# Reviewing a nanobody interface against a putative monooxygenase

This site on a putative monooxygenase mixes oily and charged chemistry. Its helices present Ala, Leu and Phe side chains alongside Asp, Glu and Arg, while neighbouring loops add Met, Pro and Gly. A binder has to cover nonpolar surface without stripping water from charged groups and leaving them unpartnered. All structures and binding effects described here are inferred by computation, and none has been measured.

Target sequence: MTYLLQVDFKMNGPFGDEMAEAFTDLAKSINEEDGFMWKVWTENPETNEAGGIYMFETKETAEKYLNMHSKRLSGFGVTDLNAKIFAINSKLTAINKGPIN

Starting nanobody (VHH, 123 residues): EVQLVESGGGVVQPGGSLRLSCAASGFTHIPDFMYWYRQAAGIERELIASITLVLVTNYVDSVKGRFTISRDNSENTMYLQMNSLRAEDTGLYYCTARKIKFDPEGSTSTDYWGQGTLVTVSS

Structure prediction before any mutation:
């Protein structure tokens, strides 16, 4: 059963193309994490928030990543990290063609 | 090759202002952390300001409220705006950058240093 990690946090920037430039190395590194399937990078410059929606193969791999990543984000000066891990309702997600694979 | 080049130093009177620039080149991607250090004659280098990839800033108490660090990622340039300069601000100002390599075996970091730009506050 696949698990979704959703993360958001306060960030004064960068956003948009600057975010992409700043975080390209991090984005590439995530492809090598255990159980990682995919990520949607999210941003809201109107509220000064950024984050991501991640899909992992197992709860354990999602938890492992979150534990490491939250510490890394704290080292960058990120505060107010909000993170939750959910199981995917595969039947309902498939009806709406959500990316469960 | 990675290079950090400082500019904007010079001679100013007490109470004056200067804006230092640090142009970064040769990086595949922008640095994760950037810092300003200063070194007065006969004294060890002092970290005075830092800025992270997510634009969080920190300052040593002696410059808080007078100096402002910023970075422009599109030009890969960091700045130090120095206001209300004092004689004790005289020194050689160094730009540094830290790049973290994110890989499955662990994170490592590499530090880069510029050659410095001289700031003299005449008294």
């Amino acid at each position: 059963m696949t698990y979704l990690l959703q993360v958001d946090f306060k960030m004064n920037g960068p956003f948009g193309d600057e975010m992409a430039e700043a975080f390209t190395d991090l984005a590439k590194s995530i492809n090598e994490e255990d159980g990682f399937m995919w990520k949607v990078w999210t941003e809201n410059p109107e509220t000064n928030e950024a984050g991501g929606i991640y899909m992992f193969e197992t709860k354990e791999t999602a938890e492992k990543y979150l534990n490491m990543h939250s510490k890394r984000l704290s080292g960058f000066g990120v505060t107010d990290l909000n993170a939750k891990i959910f199981a995917i309702n595969s039947k309902l997600t498939a009806i709406n063609k959500g990316p469960i694979n | 090759e990675v290079q950090l080049v400082e500019s904007g130093g010079g001679v100013v009177q007490p109470g004056g202002s200067l804006r230092l620039s640090c142009a970064a080149s040769g990086f595949t991607h922008i640095p994760d952390f950037m810092y300003w250090y200063r070194q007065a004659a006969g004294i060890e280098r002092e970290l005075i300001a830092s800025i992270t990839l997510v634009l969080v800033t920190n300052y040593v108490d002696s410059v808080k409220g007078r100096f402002t660090i910023s970075r422009d990622n599109s030009e890969n340039t960091m700045y130090l705006q120095m206001n209300s300069l004092r004689a004790e601000d005289t020194g050689l100002y160094y730009c540094t950058a830290r790049k973290i390599k994110f890989d499955p075996e662990g994170s490592t970091s590499t530090d880069y240093w510029g050659q410095g730009t001289l700031v003299t506050v005449s008294s």

Numbering is sequential along each chain and follows no antibody scheme. At the start, binder residues 52 to 56 in CDR2 lie against target Met11, Gly13, Pro14, Ala22, Phe23, Phe76 and Gly77. CDR1 touches target Ala22, Thr24, Asp25 and Phe76, and CDR3 reaches Asp25, Leu26, Glu32, Arg72 and Phe76. Every mutation is in the binder, and each mutant is compared with its parent, the best design up to that point.

## 1. L55T + I100F

L55T + I100F scores far below the parent. Binder Leu55 rests on target Gly13 and Pro14, whereas binder Ile100 has no stable contact. The mutant cannot be placed reliably, so either the smaller, more polar Thr or the bulkier Phe could be responsible.

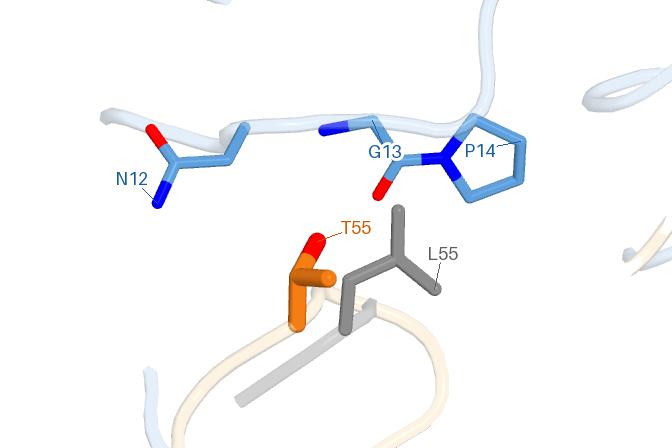
L55T near target Asn12, Gly13 and Pro14, with the old side chain in gray, the new one in orange and target residues in blue. Only one of the repeated predictions is pictured each time, with dashes for its possible hydrogen bonds; some don't hold up in repeat predictions, and the text doesn't count them.

## 2. T52M + P104N

By the model, T52M + P104N is much less likely to bind. Binder Thr52 lies against target Phe76 and hydrogen-bonds to its backbone, while binder Pro104 touches target Glu32. Met lacks the hydroxyl of Thr, and Asn lacks the rigidity of Pro, but with no dependable structure for the mutant the cause remains open.

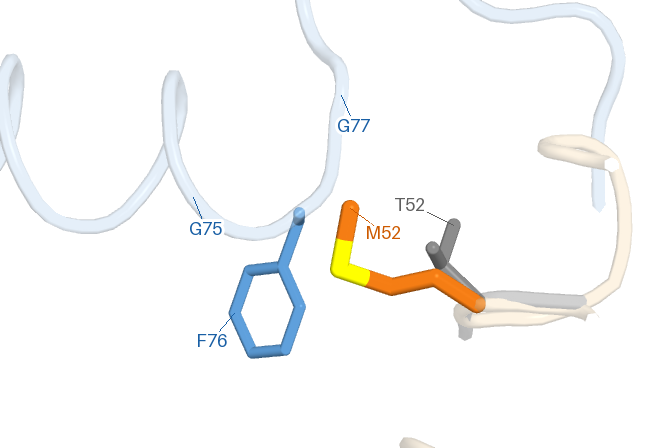
T52M, with the mutant laid onto the parent's pose, beside target Gly75, Phe76 and Gly77.

## 3. S107D

S107D is predicted to stabilize the complex greatly and becomes the parent. Ser107 in CDR3 has no lasting partner, but Asp forms a salt bridge with target Arg72. Binder Pro104 also gains contact with target Glu33, suggesting that the charge pair helps seat the loop.

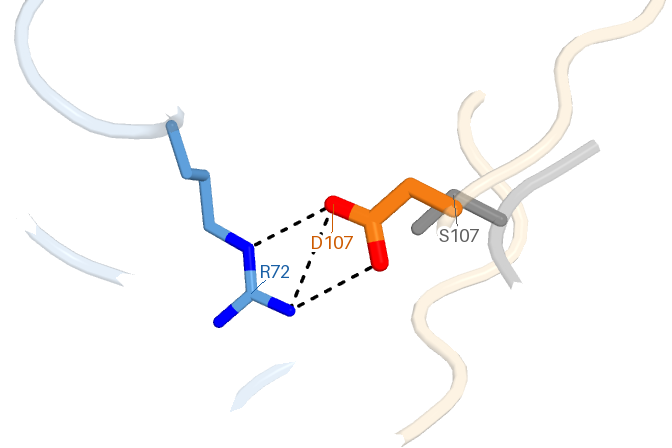
S107D beside target Arg72.

## 4. I30S

I30S scores about level with the parent and is not carried forward. Ile30 in CDR1 touches target Ala22, and Ser gives up that contact. This piece of nonpolar packing appears to contribute little.

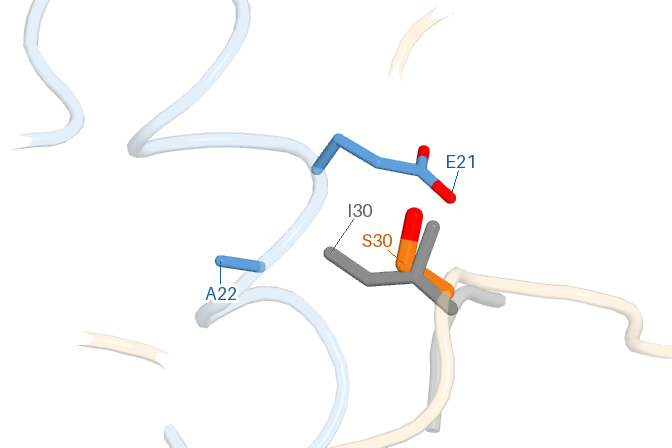
I30S near target Glu21 and Ala22.

## 5. T52Y + P104R

A large destabilization is predicted for T52Y + P104R. In the parent, binder Thr52 bonds to the backbone of target Phe76, and binder Pro104 meets target Glu32 and Glu33. Arg might seem suited to those acids, yet no reliable binding arrangement emerges. Tyr may be too large for position 52, or Arg may disturb CDR3.

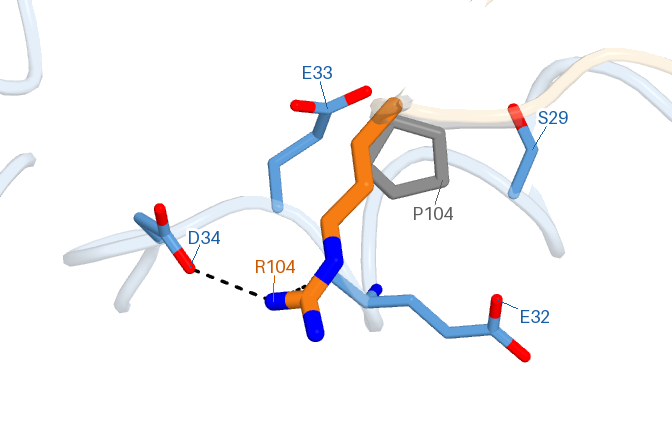
P104R with target Ser29, Glu32, Glu33 and Asp34.

## 6. F102L

F102L scores far below the parent. Phe102 in CDR3 spans target Asp25, Leu26, Arg72 and Phe76, whereas Leu lands elsewhere, on target Asn67, Met68 and Lys71. The binder also loses its Pro104 contacts and the Asp107 salt bridge. The broad aromatic ring probably anchors CDR3 in a way that a smaller hydrophobic group cannot.

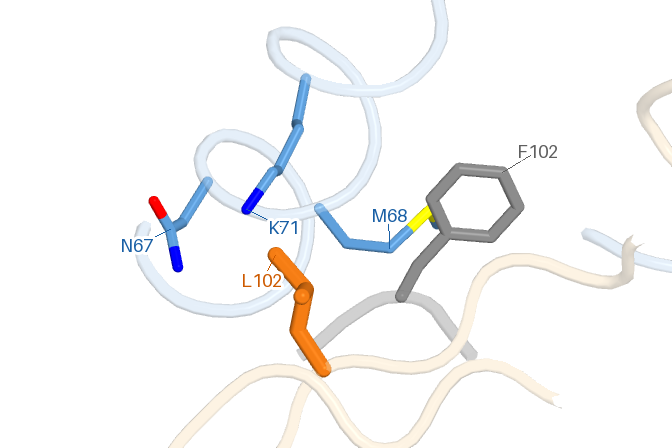
F102L, with the parent laid onto the new pose, beside target Asn67, Met68 and Lys71.

## 7. F33I + L53I

With F33I + L53I, the model finds binding less likely. Binder Phe33 covers target Gly75 and Phe76, but Ile only grazes Gly75. Binder Ile53 keeps the partners of Leu: target Ala22, Phe23 and Phe76.

The surrounding packing shifts too. Binder Asp32 and Ile100 pick up target Phe76, while binder Phe102 loses it, along with target Asp25 and Leu26. Removal of the ring at 33 is the likelier cause, though it is not tested alone.

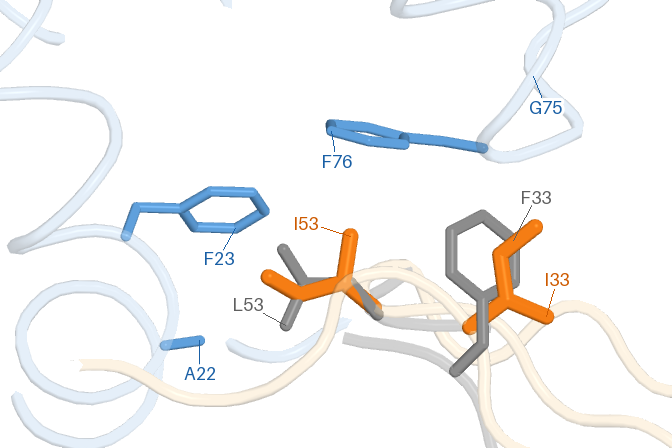
F33I + L53I with target Ala22, Phe23, Gly75 and Phe76.

## 8. V54I + L55Y

V54I + L55Y scores above the parent, and both mutations are carried forward. Binder Ile54 retains the contacts of Val with target Met11 and Phe76 and also reaches Phe23. Binder Tyr55 covers target Gly13 and Pro14, where Leu in this parent meets only Gly13. An extra carbon among nonpolar neighbours and a ring against proline could both help, and their shares cannot be separated.

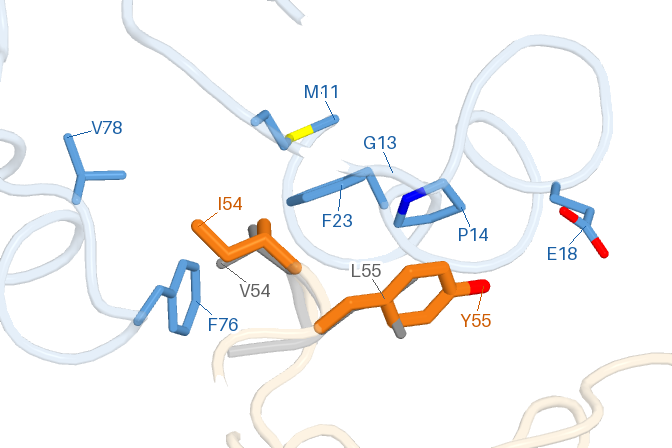
V54I + L55Y among target Met11, Gly13, Pro14, Glu18, Phe23, Phe76 and Val78.

## 9. I54N + D103V

I54N + D103V is predicted to destabilize the complex. Binder Asn54 loses target Phe23 and hydrogen-bonds to the backbone of target Phe76, but binder Thr52 loses its own bond there. The mutant thus seems to sacrifice packing merely to swap one hydrogen bond for another. Binder Asp103 only brushes target Arg72 and Val makes no steady contact, though that change may also count.

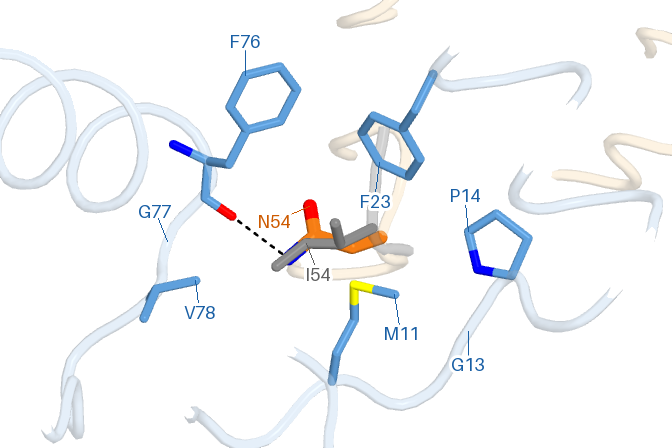
I54N among target Met11, Gly13, Pro14, Phe23, Phe76, Gly77 and Val78.

## 10. Y55N + K99H

The model rates Y55N + K99H far less likely to bind. Binder Asn55 leaves target Gly13 and Pro14. The salt bridge from binder Lys99 to target Asp25 also disappears, as the shorter, mostly neutral His just skims target Arg72. The nanobody adopts a different pose, plausibly because two loops lose a foothold together.

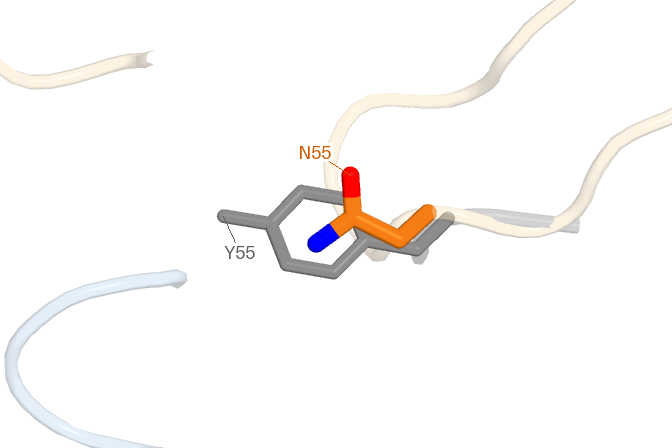
Y55N, with the parent laid onto the new pose and no target residue close enough to draw.

## 11. I54H

I54H scores far below the parent. Like Ile, binder His54 touches target Met11, Phe23 and Phe76, and it adds a hydrogen bond to the backbone of target Gly13. The contacts alone do not explain the drop. Burying a polar ring among these nonpolar groups may cost more than the bond returns.

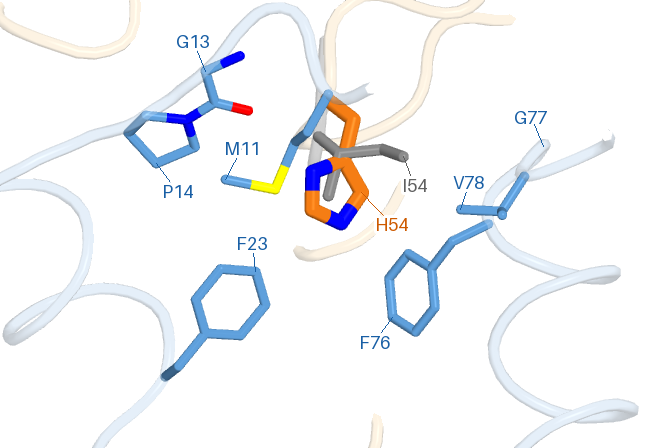
I54H among target Met11, Gly13, Pro14, Phe23, Phe76, Gly77 and Val78.

## 12. K101P + D103S

K101P + D103S is predicted to destabilize the complex severely. Binder position 101 has no steady contact before or after, and Ser103 gives up only a glancing touch on target Arg72. Further along CDR3, however, Pro104 leaves target Glu32 and Glu33, and Asp107 loses its salt bridge. An altered loop shape, perhaps imposed by proline, would account for this. A new hydrogen bond from binder Tyr55 to target Glu18 does not compensate.

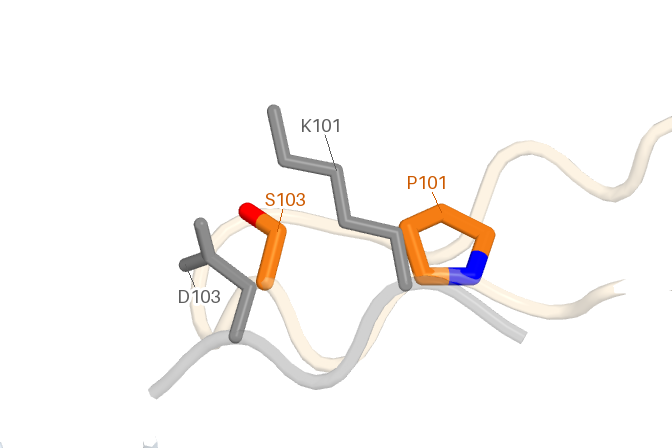
K101P + D103S, with no target residue near enough to be shown.

## 13. P104S

P104S leaves predicted binding essentially unchanged, so the parent stays. Binder Ser104 keeps target Glu33 and loses Glu32. Proline is apparently dispensable here, which points toward position 52 in mutants 2 and 5, although Asn and Arg at 104 could carry costs of their own.

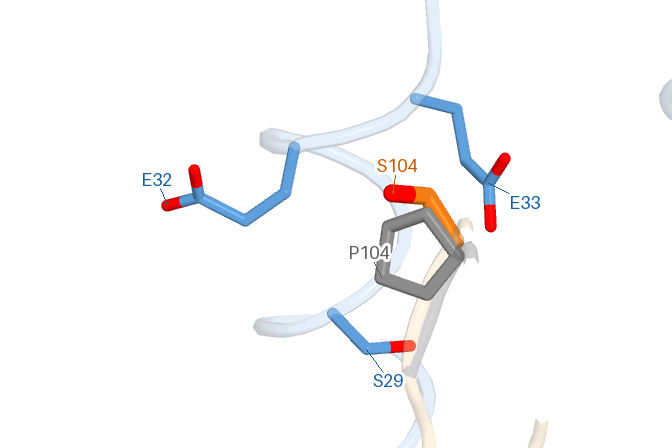
P104S near target Ser29, Glu32 and Glu33.

## 14. H29S + L53I

H29S + L53I is more likely to bind, by the model, and becomes the parent. His29 in CDR1 makes only marginal contact with target Glu21 and Thr24, whereas the small Ser hydrogen-bonds to target Asp25. Binder Ile53 keeps target Ala22, Phe23 and Phe76, as in mutant 7. The new bond is the more visible explanation, but neither mutation is isolated.

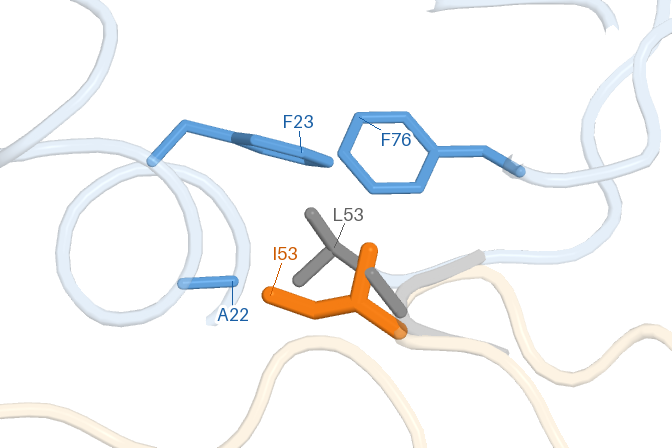
L53I against target Ala22, Phe23 and Phe76.

## 15. S29R + I53Q

S29R + I53Q scores far below the parent. Binder Arg29 forms a salt bridge with target Asp25, but binder Lys99 loses its bridge to the same acid, so one charge pair simply replaces another. Binder Gln53 loses target Ala22 and sets a polar amide against target Phe23 and Phe76, which is probably unfavorable.

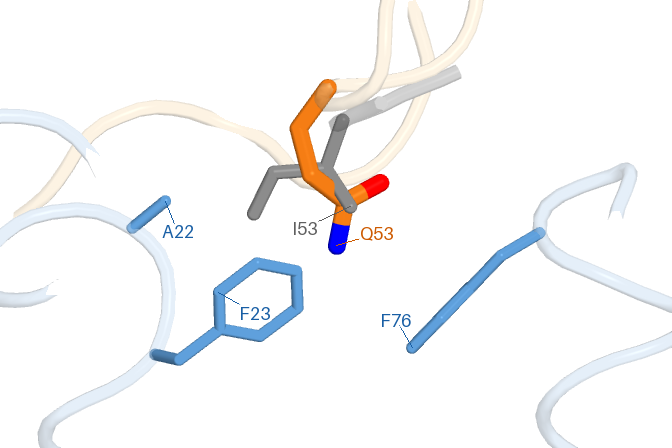
I53Q against target Ala22, Phe23 and Phe76.

## 16. I54T + Y55Q

For I54T + Y55Q, the prediction is a much less stable complex. Binder Thr54 keeps target Met11 and bonds to the backbone of target Phe76, but no longer packs against either target Phe23 or Phe76. Binder Gln55 loses target Gly13 and Pro14. As in the other mutants with polar replacements here, lost nonpolar coverage is a plausible cause.

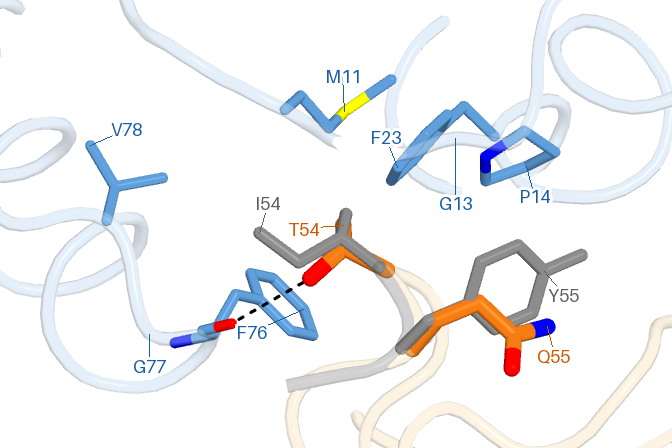
I54T + Y55Q among target Met11, Gly13, Pro14, Phe23, Phe76, Gly77 and Val78.

## What this target wants from a binder

The best design is mutant 14, which carries H29S + L53I + V54I + L55Y + S107D. It scores far above the start, and its interface is predicted with confidence.

Final sequence: EVQLVESGGGVVQPGGSLRLSCAASGFTSIPDFMYWYRQAAGIERELIASITIIYVTNYVDSVKGRFTISRDNSENTMYLQMNSLRAEDTGLYYCTARKIKFDPEGDTSTDYWGQGTLVTVSS

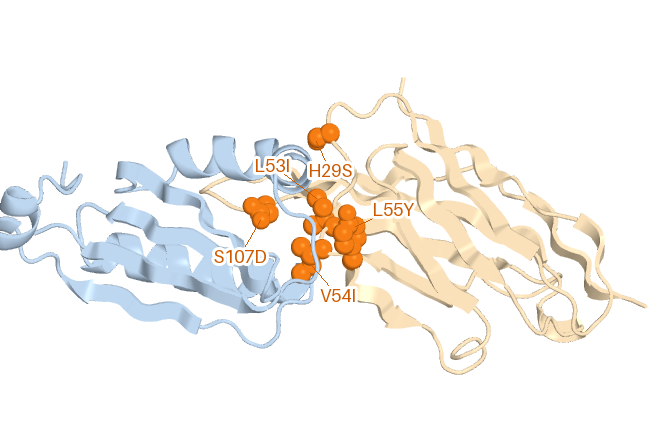
The final complex, with the target in pale blue, the binder in pale orange and side chains that differ from the start as orange spheres.

The predictions favor a nonpolar core around target Phe76 and Phe23. The binder supplies it with aliphatic Ile53 and Ile54 and aromatic Phe33 and Phe102, while its small Thr52 bonds to the target backbone and its Tyr55 covers target Gly13 and Pro14. Within this core, single mutations support the choices at 54 and 102, and the rest depend on paired changes.

Around the core, the predictions favor matched polar partners: binder Asp107 for target Arg72, and binder Lys99 and Ser29 for target Asp25. Binder positions 30 and 104 each tolerate Ser.

They disfavor polar side chains at binder 53 and 54, even those that add a hydrogen bond, as well as polar nonaromatic residues at 55, bulk at 52 and loss of the rings at 33 or 102. They also argue against a second cation competing for target Asp25, and against CDR3 changes that pull Asp107 away from target Arg72.